User: A phenylalanine beside an aspartate, at the end of a helix, marks this site on a bacterial MerR family transcriptional regulator. The binder is a nanobody, numbered sequentially along its chain.

Target: MKTIDLQAFLLDSRIERVVLERWIARRWVLSIDDDGQPVLTDADAARACFIRDLTRDFGVNDEGIDLVLHLVDQLHGLRRMLADVRVQLDTVSPGQRDSTG

Starting nanobody: QVQLQESGGGLVQSGGSLRLSCAASRNILDFLLMGWYRQAPGNQRELVASILSGGITRYVDSVKGRFTISRDIAENTVYLQMNSLNPEDTAVYYCKGTDFGDGGLVSYWGKGTQVTVSS

Predicted structure:
């Protein structure tokens, strides 16, 4: 997990700082506060760009963004749970023949 | 690891057409959002066209009516048909896809393909 240069990110993404701070306050973007400055990972930056794309390009309103992010987070959680179940099945499934030679 | 690879760029005369392809290493329906971006020398990378997983498309005003984003799900490929090209369309064109990585959402980018439109 890697933190980003916030000033460079805001310039490149064309997201206003006050807008990003509002999204953090709404818990749409997770951030760790370091001495009054938001600290974002690269995943947080990708999430902010996703919200920007939906609002700017597709005209999704705030209620729609809130719903979409909730569903996206549920989907991510389900995908991780499925991956964990498959690992457990590989470790405890008797009868799975090993070895191609 | 997700890979996006653009192709189809080149040199074309003003008024001409090109079709760009973006081949994905996974099912393109898994992306929440895919799109084409372009970057001319000295400028920031800018959106050209985007497509949601459900198929709804959007275009920047400067390309509306001239460019069409589409996809072939069976080939895991997104296309950008570019018609009535003019020199202002000269840029490196990048494919972008938004999907999940290990730690949350990730933006995946191709390496880019050069489009040059001569007068």
């Amino acid at each position: 997990m890697k933190t980003i240069d916030l000033q460079a990110f805001l310039l490149d993404s064309r997201i206003e700082r006050v807008v990003l701070e509002r999204w953090i306050a709404r818990r749409w973007v997770l951030s760790i506060d370091d001495d009054g400055q938001p600290v974002l990972t690269d995943a947080d930056a990708a999430r902010a760009c996703f919200i920007r794309d939906l609002t700017r390009d597709f005209g999704v309103n705030d209620e729609g963004i809130d719903l979409v992010l909730h569903l996206v987070d549920q989907l991510h959680g389900l995908r991780r749970m499925l991956a964990d179940v498959r690992v457990q099945l590989d470790t405890v499934s008797p009868g799975q023949r090993d070895s191609t030679g | 690891q997700v890979q996006l690879q653009e192709s189809g760029g080149g040199l074309v005369q003003s008024g001409g057409s090109l079709r760009l392809s973006c081949a994905a290493s996974r099912n393109i329906l898994d992306f929440l959002l895919m799109g084409w971006y372009r970057q001319a020398p000295g400028n920031q990378r800018e959106l050209v066209a985007s497509i949601l997983s459900g198929g709804i498309t959007r275009y920047v005003d400067s390309v509306k009516g001239r460019f069409t984003i589409s996809r072939d799900i069976a080939e895991n490929t997104v296309y950008l048909q570019m018609n009535s090209l003019n020199p202002e369309d000269t840029a490196v064109y990048y494919c972008k896809g938004t999907d999940f990585g290990d730690g949350g959402l990730v933006s995946y980018w191709g390496k880019g393909t050069q489009v040059t439109v001569s007068s």

How do they meet?

Expert: That phenylalanine is the target's F58, which faces the binder's CDR2. CDR1 lies against the target's F50 and V72, while CDR3 reaches across F50 to the helix carrying H76 and R79. Every structure and outcome here is computed, so real binding may differ.

User: Imagine a variant that differs only by L33Q. How would its affinity compare?

Expert: Predicted affinity is roughly unchanged, so the starting design stays. In CDR1, L33 rests against the target's F50, D53 and F58. Glutamine gives up the aromatic rings and hydrogen bonds to D53, apparently an even trade.

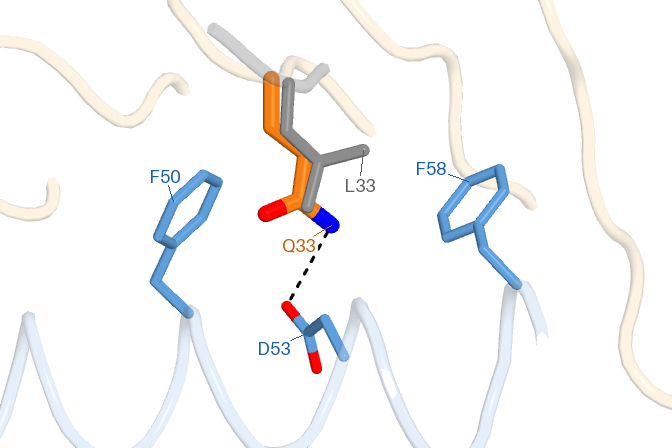
L33Q near target F50, D53 and F58, with the old side chain gray, the new one orange and target residues blue. Each close-up shows one of several predicted models, with close polar atoms joined by dashes; the text follows the consensus of the predictions, so the two can differ.

User: True or false: L105R changes binding very little.

Expert: False; predicted binding deteriorates sharply, and the substitution is dropped. This CDR3 leucine lies against the target's A46, R47 and F50. The variant has no reliable placement, but a positive charge probably suits neither that largely nonpolar surface nor the nearby R47.

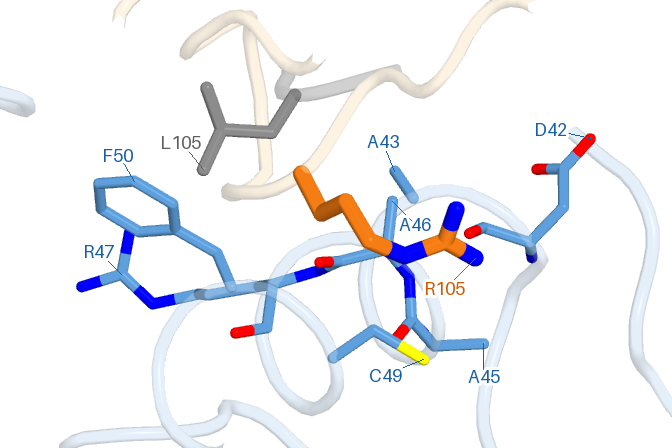
L105R laid onto the earlier pose, near target A46, R47 and F50.

User: Does the variant with L32K, T57V and K96F bind more tightly?

Expert: No; modelled binding is far weaker, and none is kept. The binder's L32 covers the target's F50 and V72, its T57 grazes F58, and its K96 forms a salt bridge with D53, despite lying near R52. With no dependable pose, charging a nonpolar contact and removing the bridge are both plausible causes.

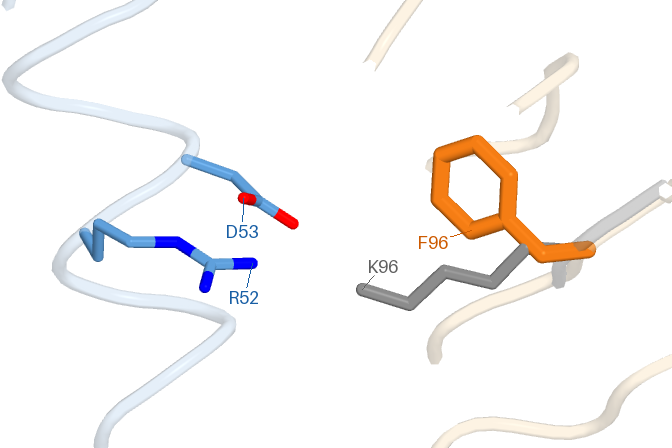
K96F laid onto the earlier pose, beside target R52 and D53.

User: Is D99E tolerated without loss of affinity?

Expert: No, much of the predicted affinity is lost, so D99 stays. This CDR3 aspartate forms a salt bridge with the target's R79. Glutamate keeps the charge, yet the complex becomes uncertain. Perhaps the loop cannot accommodate a longer side chain here.

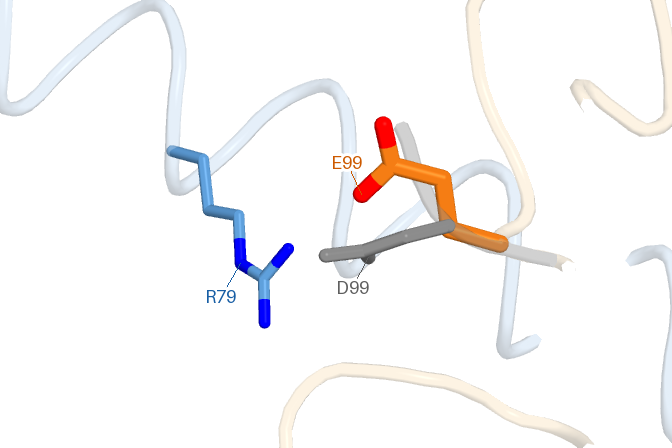
D99E laid onto the earlier pose, beside target R79.

User: How would a variant with R58L, D99Y and G103L compare?

Expert: Its expected affinity is much lower, and it is set aside. The binder's R58 lies along the target's D57 and F58, hydrogen bonding to the D57 backbone. Leucine cannot make that bond, tyrosine replaces the charge facing R79 with bulk, and G103, just within reach of the target's A43, gains a side chain. No clear pose emerges, and the effects cannot be separated.

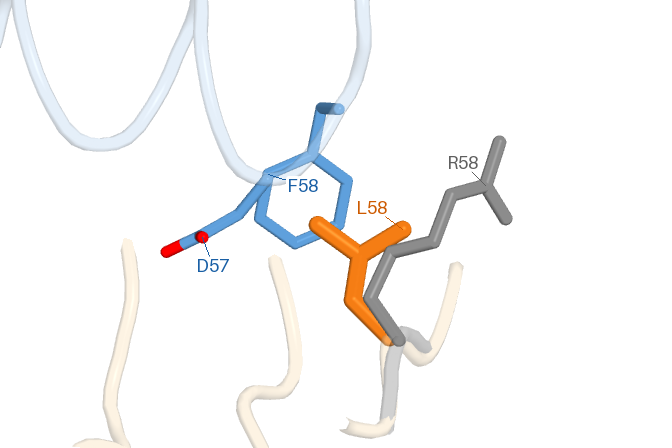
R58L laid onto the earlier pose, near target D57 and F58.

User: True or false: I51V, L52I and F100Y together make little difference.

Expert: False; computed binding is weaker, so all are dropped. In CDR2, I51 skims the target's F58 and L52 leans on it. In CDR3, F100 nestles among the target's V72, L75, H76 and R79. Altered branching or the added hydroxyl might spoil these fits, but the pose is too uncertain to tell.

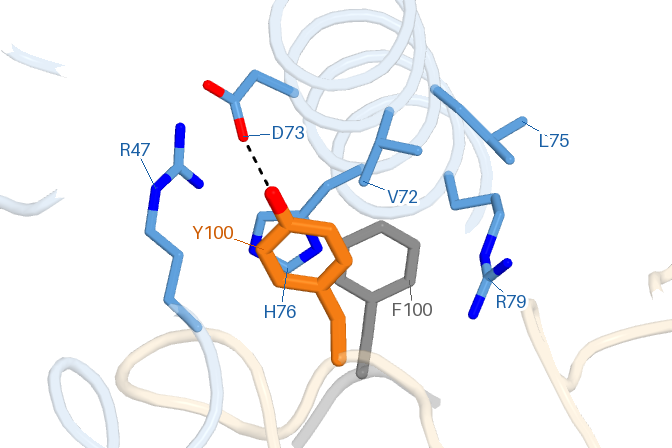
F100Y near target V72, L75, H76 and R79.

User: Does combining L33H, S50P and G101K tighten binding?

Expert: No; predicted binding is far weaker, and the starting design stands. Histidine replaces the leucine between the target's aromatic rings, while the binder's S50 normally touches F58 and its G101 brushes H76. The variant cannot be placed with confidence. Proline could distort the strand at the base of CDR2, though any of these substitutions may contribute.

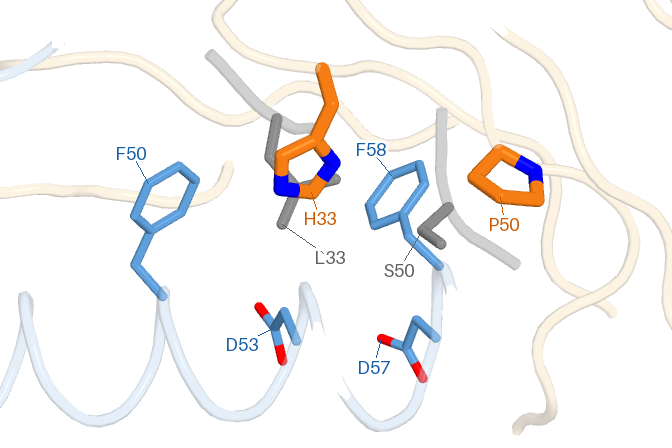
L33H and S50P near target F50, D53, D57 and F58.

User: Is L33M tolerated?

Expert: No, modelled affinity falls steeply, and it is discarded. Methionine looks compatible with leucine's target neighbors F50, D53 and F58, yet no trustworthy pose results. It may lose leucine's branched fit without gaining glutamine's hydrogen bond, though the contacts cannot confirm this.

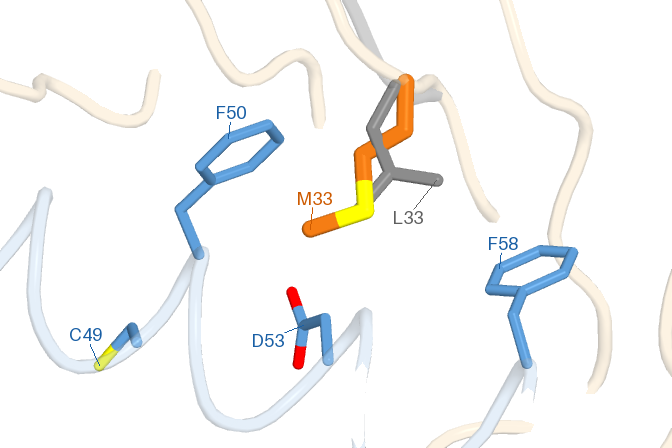
L33M laid onto the earlier pose, near target F50, D53 and F58.

User: Imagine G101R alone. How would affinity compare?

Expert: It is predicted to be much lower, so glycine stays. G101 only brushes the target's H76, and the variant has no settled pose. Arginine might restrict the CDR3 turn, or bring positive charge too near the target's R79 and R80.

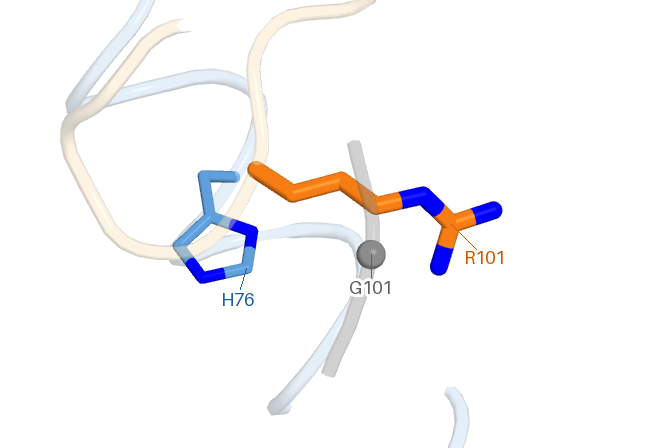
G101R laid onto the earlier pose, beside target H76.

User: True or false: R58Y changes binding very little.

Expert: False; predicted binding improves greatly, and this becomes the best design so far. Tyrosine still lies against the target's D57 and F58, without arginine's backbone hydrogen bond. The binder's L47 also leaves D57, and its S50 leaves F58. The gain despite these losses suggests that an aromatic ring fits this surface better than a flexible, charged chain.

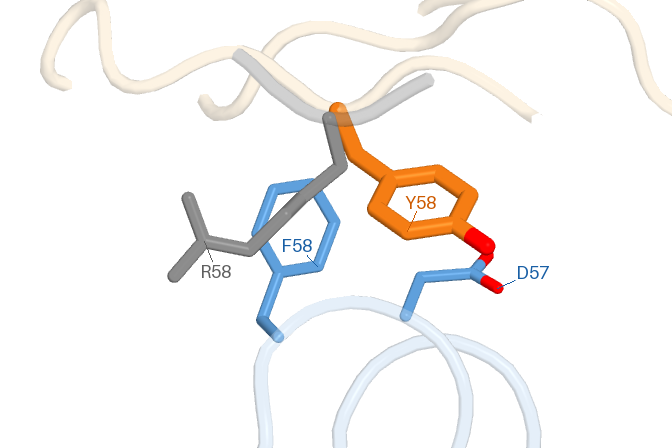
R58Y against target D57 and F58.

User: Does adding L105I make that design bind more tightly?

Expert: No; computed binding is weaker, so leucine stays. Here L105 touches the target's R47 and F50, and isoleucine also reaches A46 and V72. Broader contact need not mean a better fit: branching next to the backbone may strain the loop. The binder's R26 also comes near the target's R79, a possible repulsion.

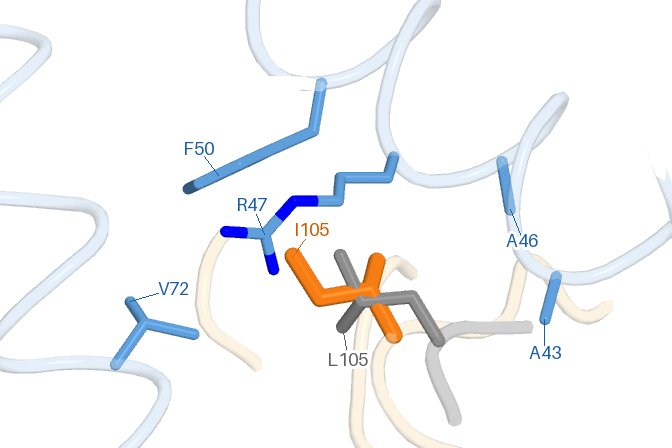
L105I among target A43, A46, R47, F50 and V72.

User: Are L32M, Y58K and F100V tolerated together?

Expert: No, predicted affinity is lost, and none carries forward. M32 still meets the target's F50 and V72, and K58 still meets D57 and F58. V100 keeps H76 but trades V72 for L75 and a backbone hydrogen bond to R79. Elsewhere, the binder's D102 backbone bonds to H76, L105 reaches V72, and R26 approaches the like-charged R79. Losing the aromatic rings may outweigh the additions, though no substitution is isolated.

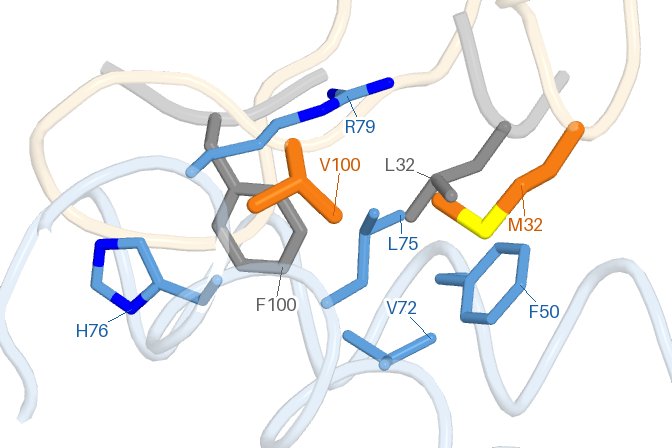
F100V and L32M near target F50, V72, L75, H76 and R79.

User: How would L33P, T57N and G104A compare with the best design so far?

Expert: Expected affinity is far lower, so they are dropped. The binder's T57 grazes the target's F58, and G104 skims A43 and H76, whereas L33 sits firmly against F50, D53 and F58. Proline there could bend the backbone, and alanine could stiffen CDR3, but no credible pose is available to check either idea.

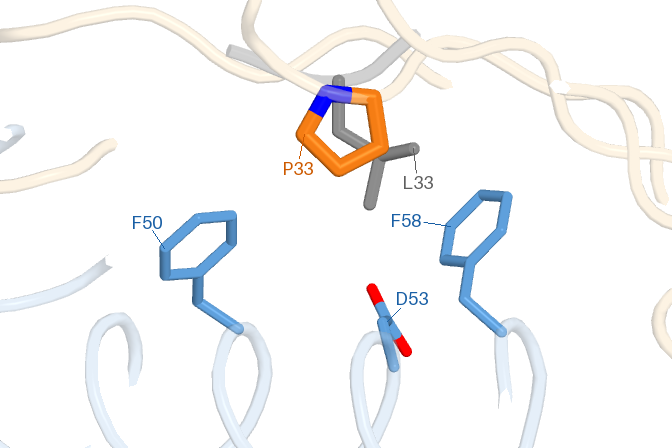
L33P near target F50, D53 and F58.

User: True or false: L33Q, I56S and S107T together change little.

Expert: False; modelled binding improves, making this the best design so far. Q33 again trades the target's rings for a hydrogen bond to D53. The smaller S56 still touches F58, and T107, like serine, only grazes A46. The binder's L52 now also reaches the target's L54, so CDR2 may settle more closely. L33Q alone is neutral in the starting design, and the credit here belongs to the combination.

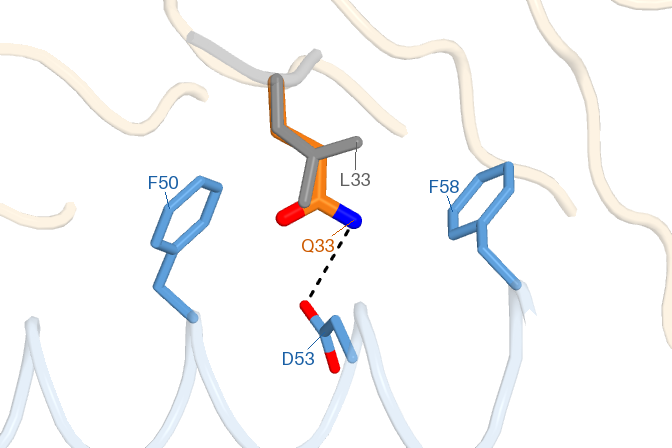
L33Q near target F50, D53 and F58.

User: Does S53A make this design bind more tightly?

Expert: No, predicted binding is essentially unchanged, and serine stays. Neither side chain at this CDR2 position keeps a lasting contact with the target, which probably explains why the hydroxyl matters so little.

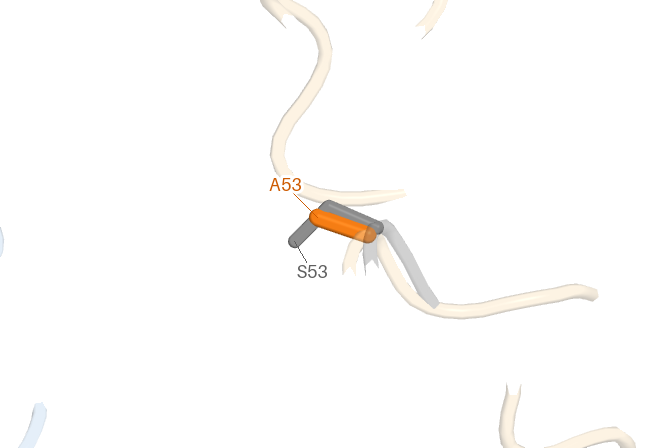
S53A, with no target residue close enough to be drawn.

User: Is L52R tolerated?

Expert: No, computed affinity drops sharply, and it is not kept. The binder's L52 sits against the target's L54 and F58. The variant has no reliable pose, plausibly because this greasy patch offers little to compensate for burying a charge.

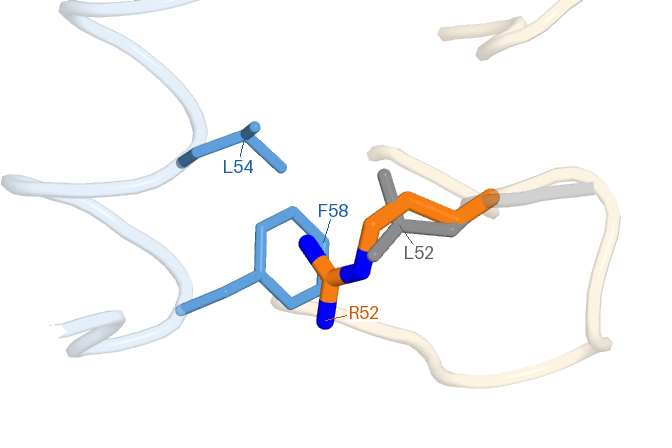
L52R laid onto the earlier pose, near target L54 and F58.

User: Imagine L52M instead. How would affinity compare?

Expert: Predicted affinity is lower, though less drastically, and leucine stays. Methionine keeps the target's L54 and F58 and extends to F50. The contacts do not explain the loss, though a flexible chain may cost more to hold in place.

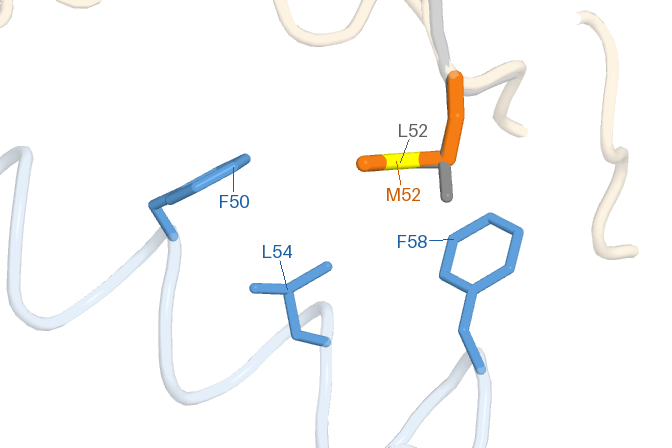
L52M against target F50, L54 and F58.

User: True or false: D99G changes binding very little.

Expert: False; predicted binding improves, and the substitution is kept. Glycine gives up the salt bridge with the target's R79 and makes no steady contact, while the binder's D30 loses a backbone hydrogen bond to R79. However, D30 forms a salt bridge with that arginine in this variant. Given the result with glutamate, space or backbone freedom may matter more than charge at position 99.

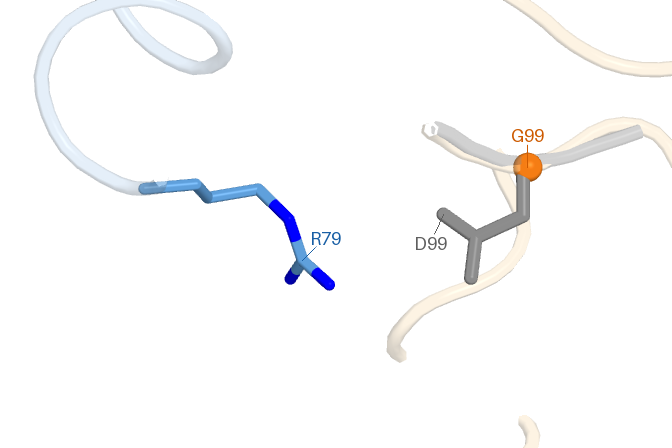
D99G beside target R79.

User: Which design is best overall, and what does this target want?

Expert: The best carries L33Q, I56S, R58Y, D99G and S107T. It is predicted to bind far better than the start, with a confidently modelled interface.

Final nanobody: QVQLQESGGGLVQSGGSLRLSCAASRNILDFLQMGWYRQAPGNQRELVASILSGGSTYYVDSVKGRFTISRDIAENTVYLQMNSLNPEDTAVYYCKGTGFGDGGLVTYWGKGTQVTVSS

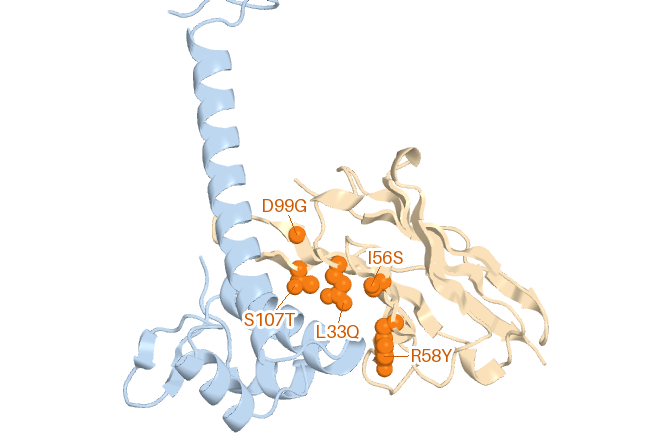
The final complex, with the target pale blue, the binder pale orange and side chains that differ from the start as orange spheres.

The predictions favor close nonpolar fits around the target's F50 and F58. On the binder, that means tyrosine at 58 against D57 and F58, leucine at 52 against L54 and F58, and leucine at 105 against A46, R47 and F50. L32 and F100 cover the surface around the target's V72, although neither is varied alone.

Polar partners complete the modelled interface: the binder's Q33 and K96 meet D53, D30 meets R79, the D102 backbone meets R80, and framework Q44 meets D12 and R14. Glycine is favored at 99 and is best retained at 101.

The predictions argue against arginine at binder positions 52, 101 and 105, glutamate at 99, methionine at 33 or 52, and isoleucine at 105. Here, a side chain's shape appears to matter more than how many target residues it reaches.